# Redesigning a nanobody against Immunity protein 53

The target is Immunity protein 53 of a Hymenobacteraceae polymorphic toxin system, possibly a single domain of it.

Target sequence: MSDVKERIVKQGFWFYGGSIKKGVMIKAINYDFWYETEKEEGLDMEGEVPKLNENGEMYMITWTDATFNENESFKVGNLDLESTVNLAESVVGKINWIK

Starting nanobody, numbered sequentially along the chain: DVQLVESGGGLVQPGGSLRLSCAYSGSTSGITEVDWYRQAPGKERELVAGIFLIKVIDADSTNYADSVKGRFTISRDSAKNTVYLQMNSLKPEDTAVYYCNAVLRVDGRLRRYWGQGTQVTVSS

Modelled complex:
Amino acid sequence: MSDVKERIVKQGFWFYGGSIKKGVMIKAINYDFWYETEKEEGLDMEGEVPKLNENGEMYMITWTDATFNENESFKVGNLDLESTVNLAESVVGKINWIK
Amino acid sequence: DVQLVESGGGLVQPGGSLRLSCAYSGSTSGITEVDWYRQAPGKERELVAGIFLIKVIDADSTNYADSVKGRFTISRDSAKNTVYLQMNSLKPEDTAVYYCNAVLRVDGRLRRYWGQGTQVTVSS
Repeated sequence: MSDVKERIVKQGFWFYGGSIKKGVMIKAINYDFWYETEKEEGLDMEGEVPKLNENGEMYMITWTDATFNENESFKVGNLDLESTVNLAESVVGKINWIK
Repeated sequence: DVQLVESGGGLVQPGGSLRLSCAYSGSTSGITEVDWYRQAPGKERELVAGIFLIKVIDADSTNYADSVKGRFTISRDSAKNTVYLQMNSLKPEDTAVYYCNAVLRVDGRLRRYWGQGTQVTVSS
């Protein structure tokens, strides 16, 4: 496994229960962890390739406090940023993206 | 390592119900997301339902594929390390092998572990 990278592509605020400020980030990651886990375990990979977008990335949603401190809590996103944004908003409601 | 075992599949008539179980074991304390996928012959594996912990509010949340919303319900019993998929109003189109998987971060990297699958067949 060569150069594993994660980068923040969006971050924003949402309000739990209408009043308690929380954060969220969308990160791009440069590996398909389903494919890489199966490859490391020697499973049959016949015809499979990593499922990544045109930029060699996939997205994940990271749930944070209002200071964007991560904990180990996330939701696997999609290959498309817009659909990953929509997924995050479907879970927690409106997000005030600060970019 | 994490091991997952699905159970509860079988043959059922259209309109019937099944409850699938996914029991997970091993190094499970880091699991925050467990998903059900299904794969019909000749098709790619597709997401059915997911359940995931949002630690900053100490609560699970769920998501569903449009094709199963209102018919399927995912739930988790953390004390038993088990996730359930209640499938109601089953249709022939739901025929597939159903797989559960767990997603967790190990040594800074995301990893995904799959079960062996359980067959669901909906037929007259």

All structures and binding outcomes here are computed, and none has been measured.

## Step 1

Problem: What happens with the nanobody replacements Phe52→Tyr and Ile54→Met in CDR2, plus Leu104→Pro in CDR3?

Solution: Binding is predicted to be far weaker, so the starting design remains the baseline. Phe52 originally lies against target Trp63, Lys75 and Val91, and Ile54 against Trp63. The variant has no reliable pose. Proline might distort CDR3, but the three effects cannot be separated.

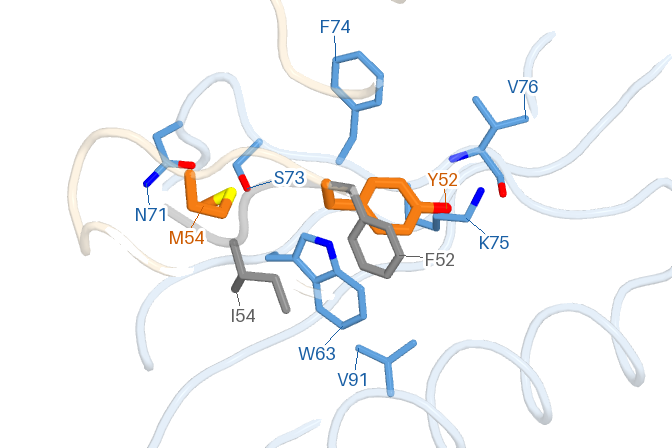
Ile54→Met and Phe52→Tyr overlaid on the earlier pose near target Trp63, Lys75 and Val91, with old side chains gray, new ones orange and target residues blue. These views use one predicted model apiece and draw its polar contacts as dashes; the discussion ignores those that don't recur across predictions.

## Step 2

Problem: How do Phe52→Leu and Leu53→Phe in CDR2 fare alongside Arg105→Lys in CDR3?

Solution: They are predicted to improve binding, and all three enter the baseline. Leu52 keeps phenylalanine's partners, and Phe53 retains the backbone hydrogen bond to target Ser73. Lys105 preserves the salt bridge to target Glu6 and adds contact with Phe74, though it approaches the like-charged Lys27. Binder Thr32 gains a hydrogen bond to the Phe74 backbone, while binder Glu44 loses its salt bridge to target Lys51. No single replacement can take the credit.

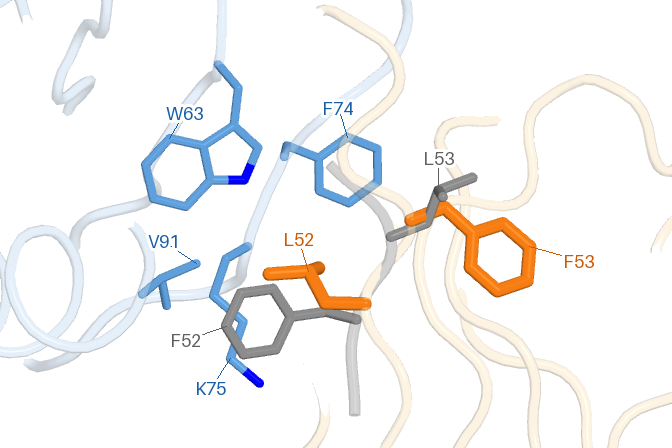
Phe52→Leu and Leu53→Phe with target Trp63, Phe74, Lys75 and Val91.

## Step 3

Problem: What follows from Glu33→Lys in CDR1, Ile57→Leu in CDR2 and Lys105→Pro in CDR3?

Solution: The set is predicted to be strongly deleterious and is dropped. In the baseline, binder Glu33 and Lys105 form salt bridges with target Lys75 and Glu6, while Ile57 rests on target Trp14, Tyr16 and Lys22. No dependable pose emerges, but reversing one charge and removing another plausibly costs both pairings.

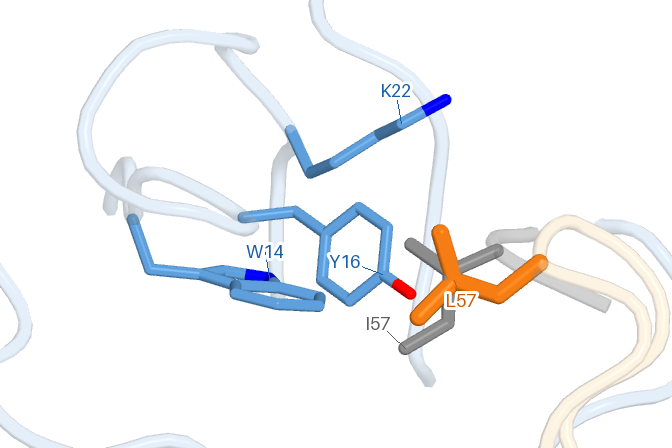
Ile57→Leu overlaid on the earlier pose beside target Trp14, Tyr16 and Lys22.

## Step 4

Problem: Does Val103→Ile in CDR3 make a difference?

Solution: It is predicted to be neutral, and the baseline keeps valine. Both side chains touch target Phe33 and Phe74, so this aromatic patch seems to accept an extra carbon without rewarding it.

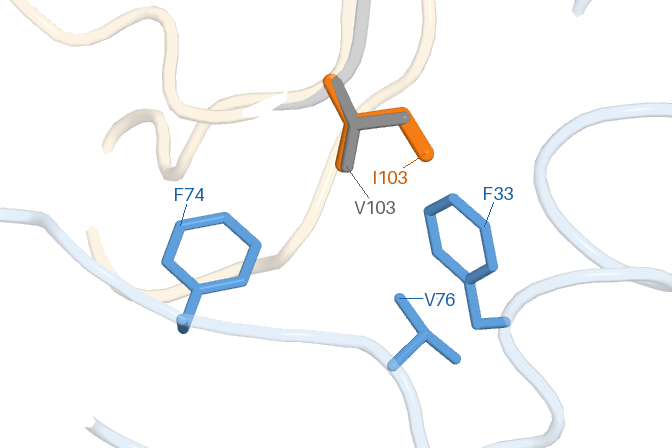
Val103→Ile with target Phe33, Phe74 and Val76.

## Step 5

Problem: What does Arg109→Thr do in CDR3?

Solution: It is expected to hurt, so arginine stays. Arg109 reaches target Met1, Val4 and Tyr31, whereas the shorter threonine finds no lasting partner. Binder Lys105 also loses its salt bridge to target Glu6, and Leu110 its backbone hydrogen bond to Tyr31, suggesting that arginine steadies the surrounding loop.

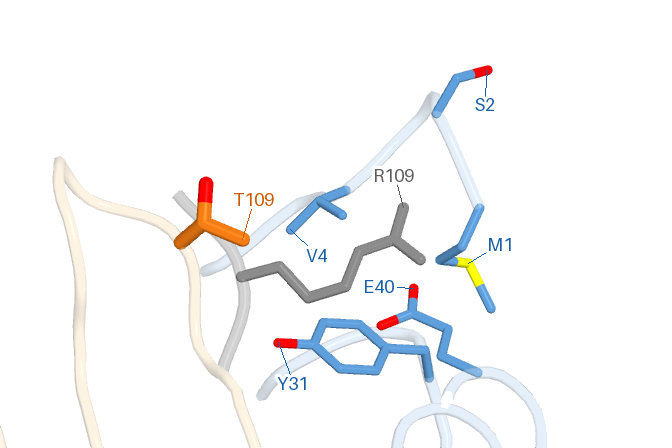
Arg109→Thr with target Met1, Val4, Tyr31 and Glu40.

## Step 6

Problem: How does Thr32→Met in CDR1 combine with Val103→Leu and Arg109→Met in CDR3?

Solution: The combination is predicted to destabilize the complex severely and is set aside. Methionine lacks the hydroxyl that Thr32 can offer the target's Phe74 backbone, and it also removes the charge at 109. Without a trustworthy pose, the cause remains uncertain.

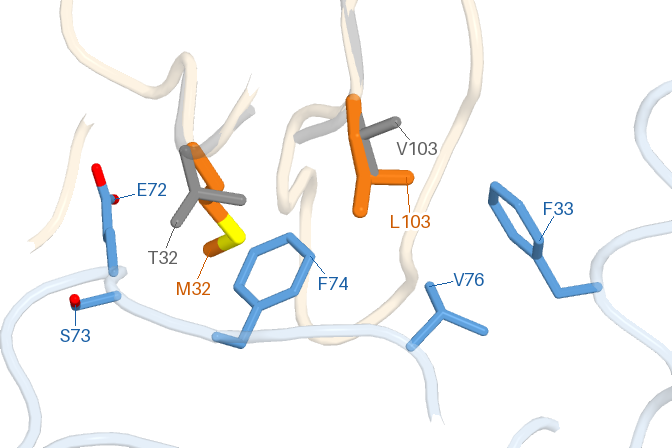
Thr32→Met and Val103→Leu overlaid on the earlier pose near target Phe33, Ser73 and Phe74.

## Step 7

Problem: What is the effect of Thr32→Ser in CDR1?

Solution: This variant is predicted to bind more tightly and becomes the baseline. Threonine hydrogen-bonds to the backbone of target Phe74; serine bonds to the backbones of both Glu72 and Phe74 and also nestles against Ser73. Shedding a methyl group probably lets the hydroxyl settle closer to this stretch. The gain comes despite binder Leu52 leaving target Trp63 and Lys105 leaving Phe74.

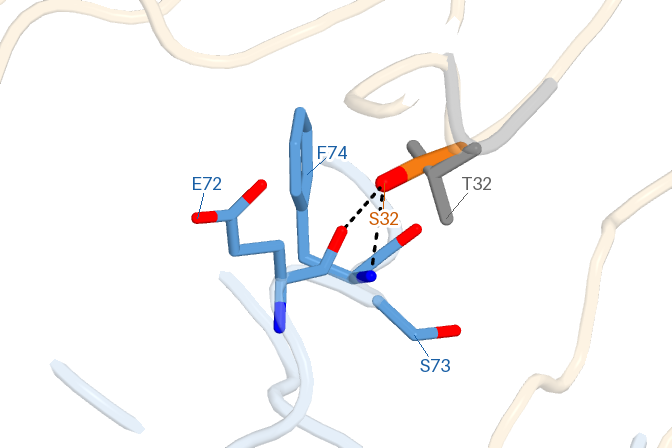
Thr32→Ser with target Glu72, Ser73 and Phe74.

## Step 8

Problem: How does the complex respond to Ile54→Phe in CDR2?

Solution: The replacement is predicted to impair binding greatly, so isoleucine stays. Ile54 touches only target Trp63, while the ring also reaches Trp14, Val91 and Val92. However, binder Ser32 loses its hold on target Glu72 and Ser73, and Leu52 parts from Lys75. The added bulk may fill one hydrophobic site at the cost of displacing its neighbors.

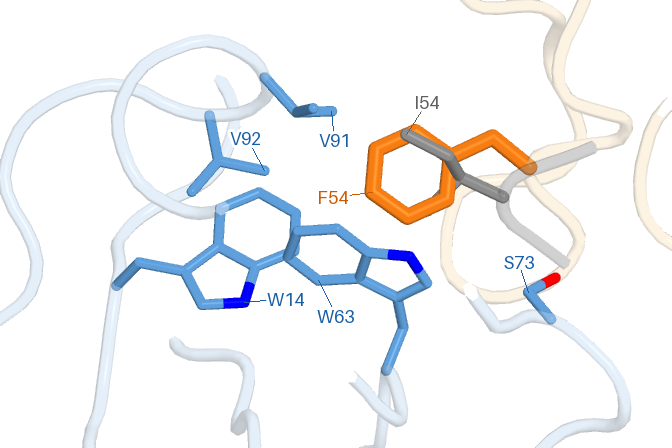
Ile54→Phe with target Trp14, Trp63, Val91 and Val92.

## Step 9

Problem: What comes of Ser32→Tyr, Leu52→Glu and Leu104→Met, one in each CDR?

Solution: Much weaker binding is predicted, and the baseline stands. No credible pose is available to explain it. Tyrosine may be too large for serine's place against target Glu72 to Phe74, and glutamate puts a charge where leucine meets the nonpolar target Val91. Leu104 only grazes target Phe74 to begin with.

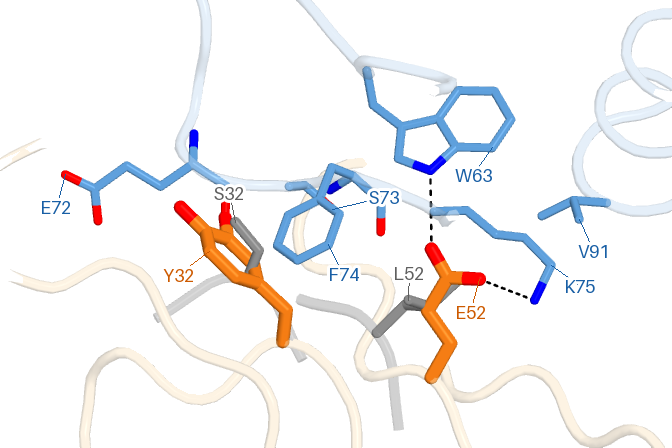
Ser32→Tyr and Leu52→Glu with target Glu72, Phe74, Lys75 and Val91.

## Step 10

Problem: What about Glu33→Val in CDR1 with Val103→Leu and Leu110→Ile in CDR3?

Solution: These are expected to hurt considerably, and none is kept. Val33 cannot form glutamate's salt bridge to target Lys75. Leu103 still meets target Phe33 and Phe74, but Ile110 gives up leucine's contact with Met60 and its backbone hydrogen bond to Tyr31. The whole nanobody shifts, so the blame cannot be localized.

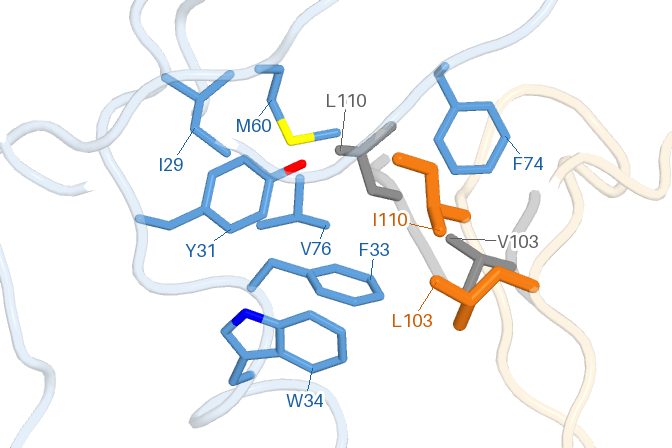
Leu110→Ile and Val103→Leu with target Tyr31, Phe33, Met60 and Phe74.

## Step 11

Problem: How does Leu110→Val in CDR3 fare alone?

Solution: It is predicted to be highly deleterious, and leucine is retained. Valine keeps the backbone hydrogen bond to target Tyr31 and touches Phe33 and Phe74, but falls short of Met60. Binder Val103 also loses target Phe33, and Arg112 its hydrogen bond to Thr37. Leucine's length and shape appear to seat CDR3 in this hydrophobic pocket.

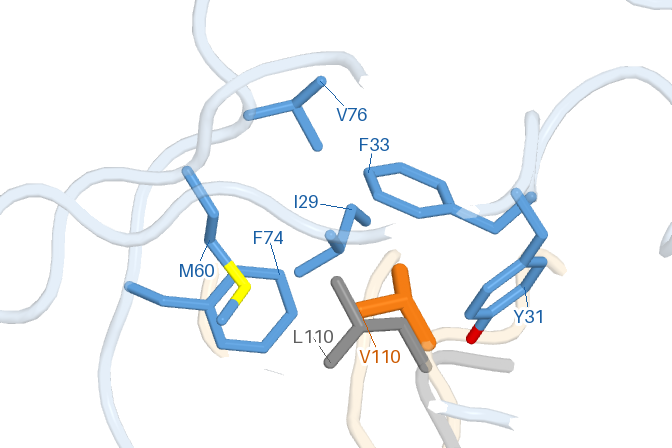
Leu110→Val with target Tyr31, Phe33, Met60 and Phe74.

## Step 12

Problem: What results from Leu52→Thr in CDR2 with Gly108→Ala and Arg112→Glu in CDR3?

Solution: The trio is predicted to destabilize the complex markedly and is discarded. Thr52 trades leucine's packing against target Lys75 and Val91 for a hydrogen bond to Lys75, while position 108 stays peripheral. Glu112 keeps arginine's packing, but its hydrogen bond moves from target Thr37 to Trp34. Negative charge beside this glutamate-rich helix may be costly, though it is not tested alone.

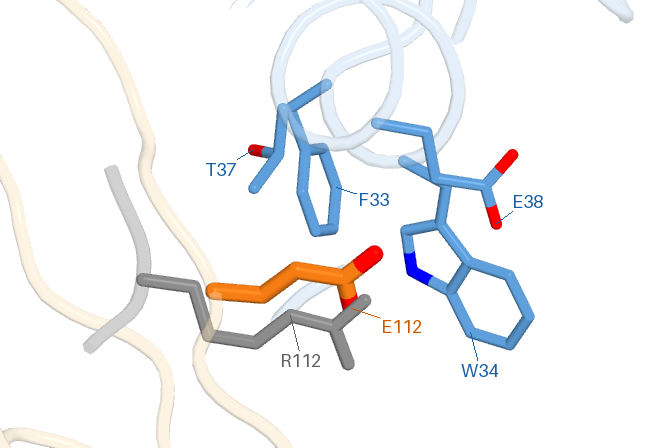
Arg112→Glu with target Phe33, Trp34, Thr37 and Glu38.

## Step 13

Problem: How do Phe53→Ile in CDR2 and Arg109→Gly and Arg111→Tyr in CDR3 affect binding?

Solution: They are predicted to impair it severely, leaving the baseline unchanged. Ile53 preserves the backbone hydrogen bond to target Ser73. In the current baseline, Arg109 lies on target Tyr31 and pairs with Glu36 and Glu40, and Arg111 also pairs with Glu40. Glycine and tyrosine forfeit all these salt bridges, a likely source of the loss.

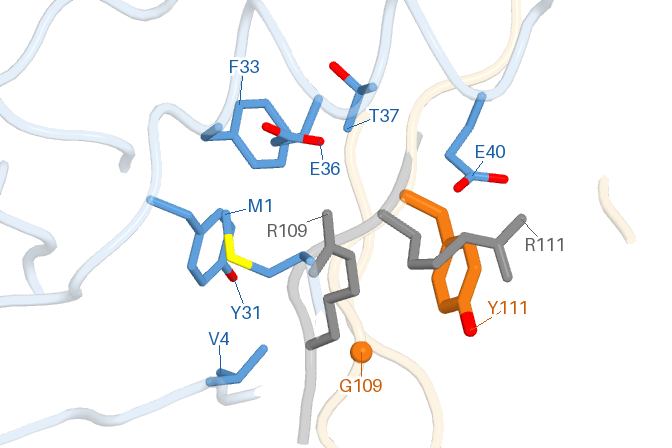
Arg109→Gly and Arg111→Tyr with target Tyr31, Glu36, Thr37 and Glu40.

## Step 14

Problem: What does Arg109→Ala do by itself?

Solution: The variant is predicted to bind far more weakly and is not adopted. Alanine reaches none of arginine's target partners, Tyr31, Glu36 and Glu40. As with threonine and glycine, binder Lys105 and Leu110 lose their bonds to target Glu6 and Tyr31, again implying that the long, charged side chain anchors the loop.

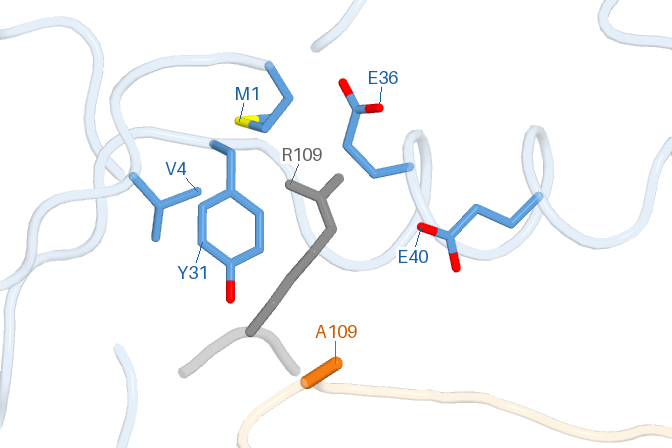
Arg109→Ala with target Tyr31, Glu36 and Glu40.

## Step 15

Problem: What changes with Ser32→Val in CDR1?

Solution: Valine is expected to hurt a great deal, so serine remains. It still touches target Phe74 but cannot make serine's hydrogen bonds, and binder Phe53 loses its backbone bond to target Ser73. Because valine resembles threonine in shape, the missing hydroxyl is the likely cause.

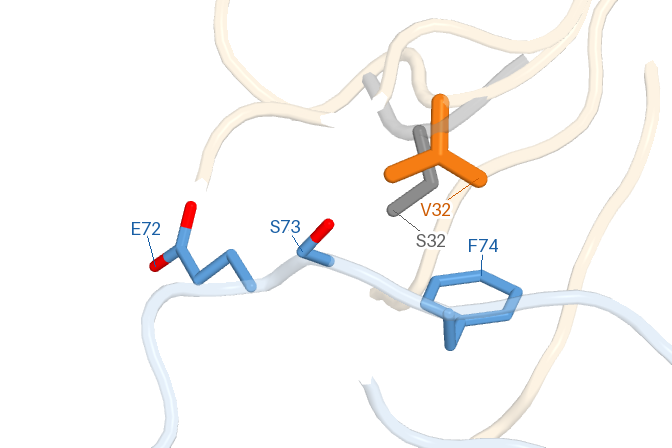
Ser32→Val with target Glu72, Ser73 and Phe74.

## Step 16

Problem: How does Ile54→Leu in CDR2 perform with Val103→Ile and Leu110→Ile in CDR3?

Solution: The set is predicted to be strongly deleterious and is not carried forward. Leu54 adds contact with target Val91 and Ile103 with Trp34, while Ile110 keeps leucine's hydrophobic partners. Yet binder residues 110 and 55 lose their backbone hydrogen bonds to target Tyr31 and Ser73. Extra packing apparently cannot make up for them, though no one replacement can be blamed.

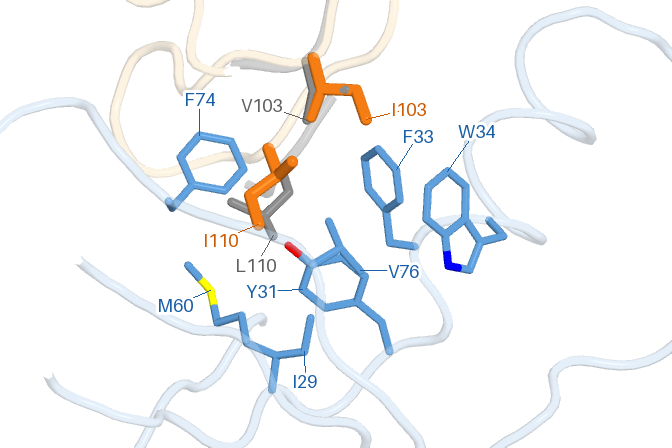
Leu110→Ile and Val103→Ile with target Tyr31, Phe33, Trp34, Met60 and Phe74.

## What this target wants

The best design is the baseline from step 7, carrying Thr32→Ser, Phe52→Leu, Leu53→Phe and Arg105→Lys. It has a confidently modelled interface and is predicted to bind far more tightly than the start.

Final sequence: DVQLVESGGGLVQPGGSLRLSCAYSGSTSGISEVDWYRQAPGKERELVAGILFIKVIDADSTNYADSVKGRFTISRDSAKNTVYLQMNSLKPEDTAVYYCNAVLKVDGRLRRYWGQGTQVTVSS

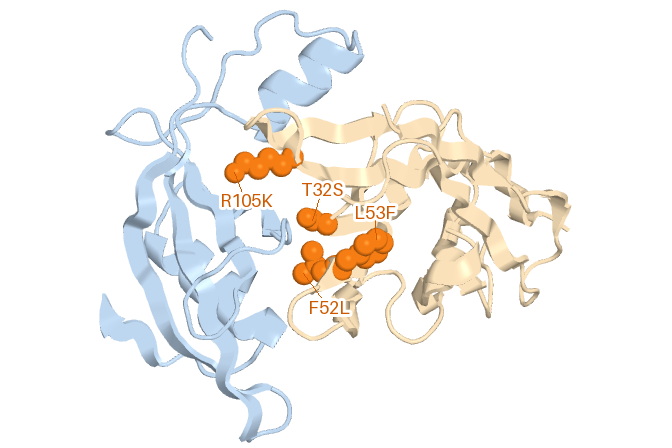
The final complex, with the target pale blue, the nanobody pale orange and the changed side chains as orange spheres.

In CDR1 and CDR2, the predictions favor a small hydroxyl at binder position 32 and intact backbone hydrogen bonds from 53 and 55, all engaging target Glu72 to Phe74. Aliphatic residues at 52, 54, 56 and 57 cover the surface around target Trp14, Trp63 and Val91.

In CDR3, they favor leucine at 110 against target Phe33, Met60 and Phe74, valine or isoleucine at 103, and arginine at 109 facing target Glu36 and Glu40. Binder Glu33, Lys105, Arg111 and Arg112 also make polar contacts worth preserving, although they are changed only in combinations.

The predictions argue against a ring at 54, valine at 32, a shorter side chain at 109 or 110, and extra hydrophobic contact gained at the expense of backbone hydrogen bonds.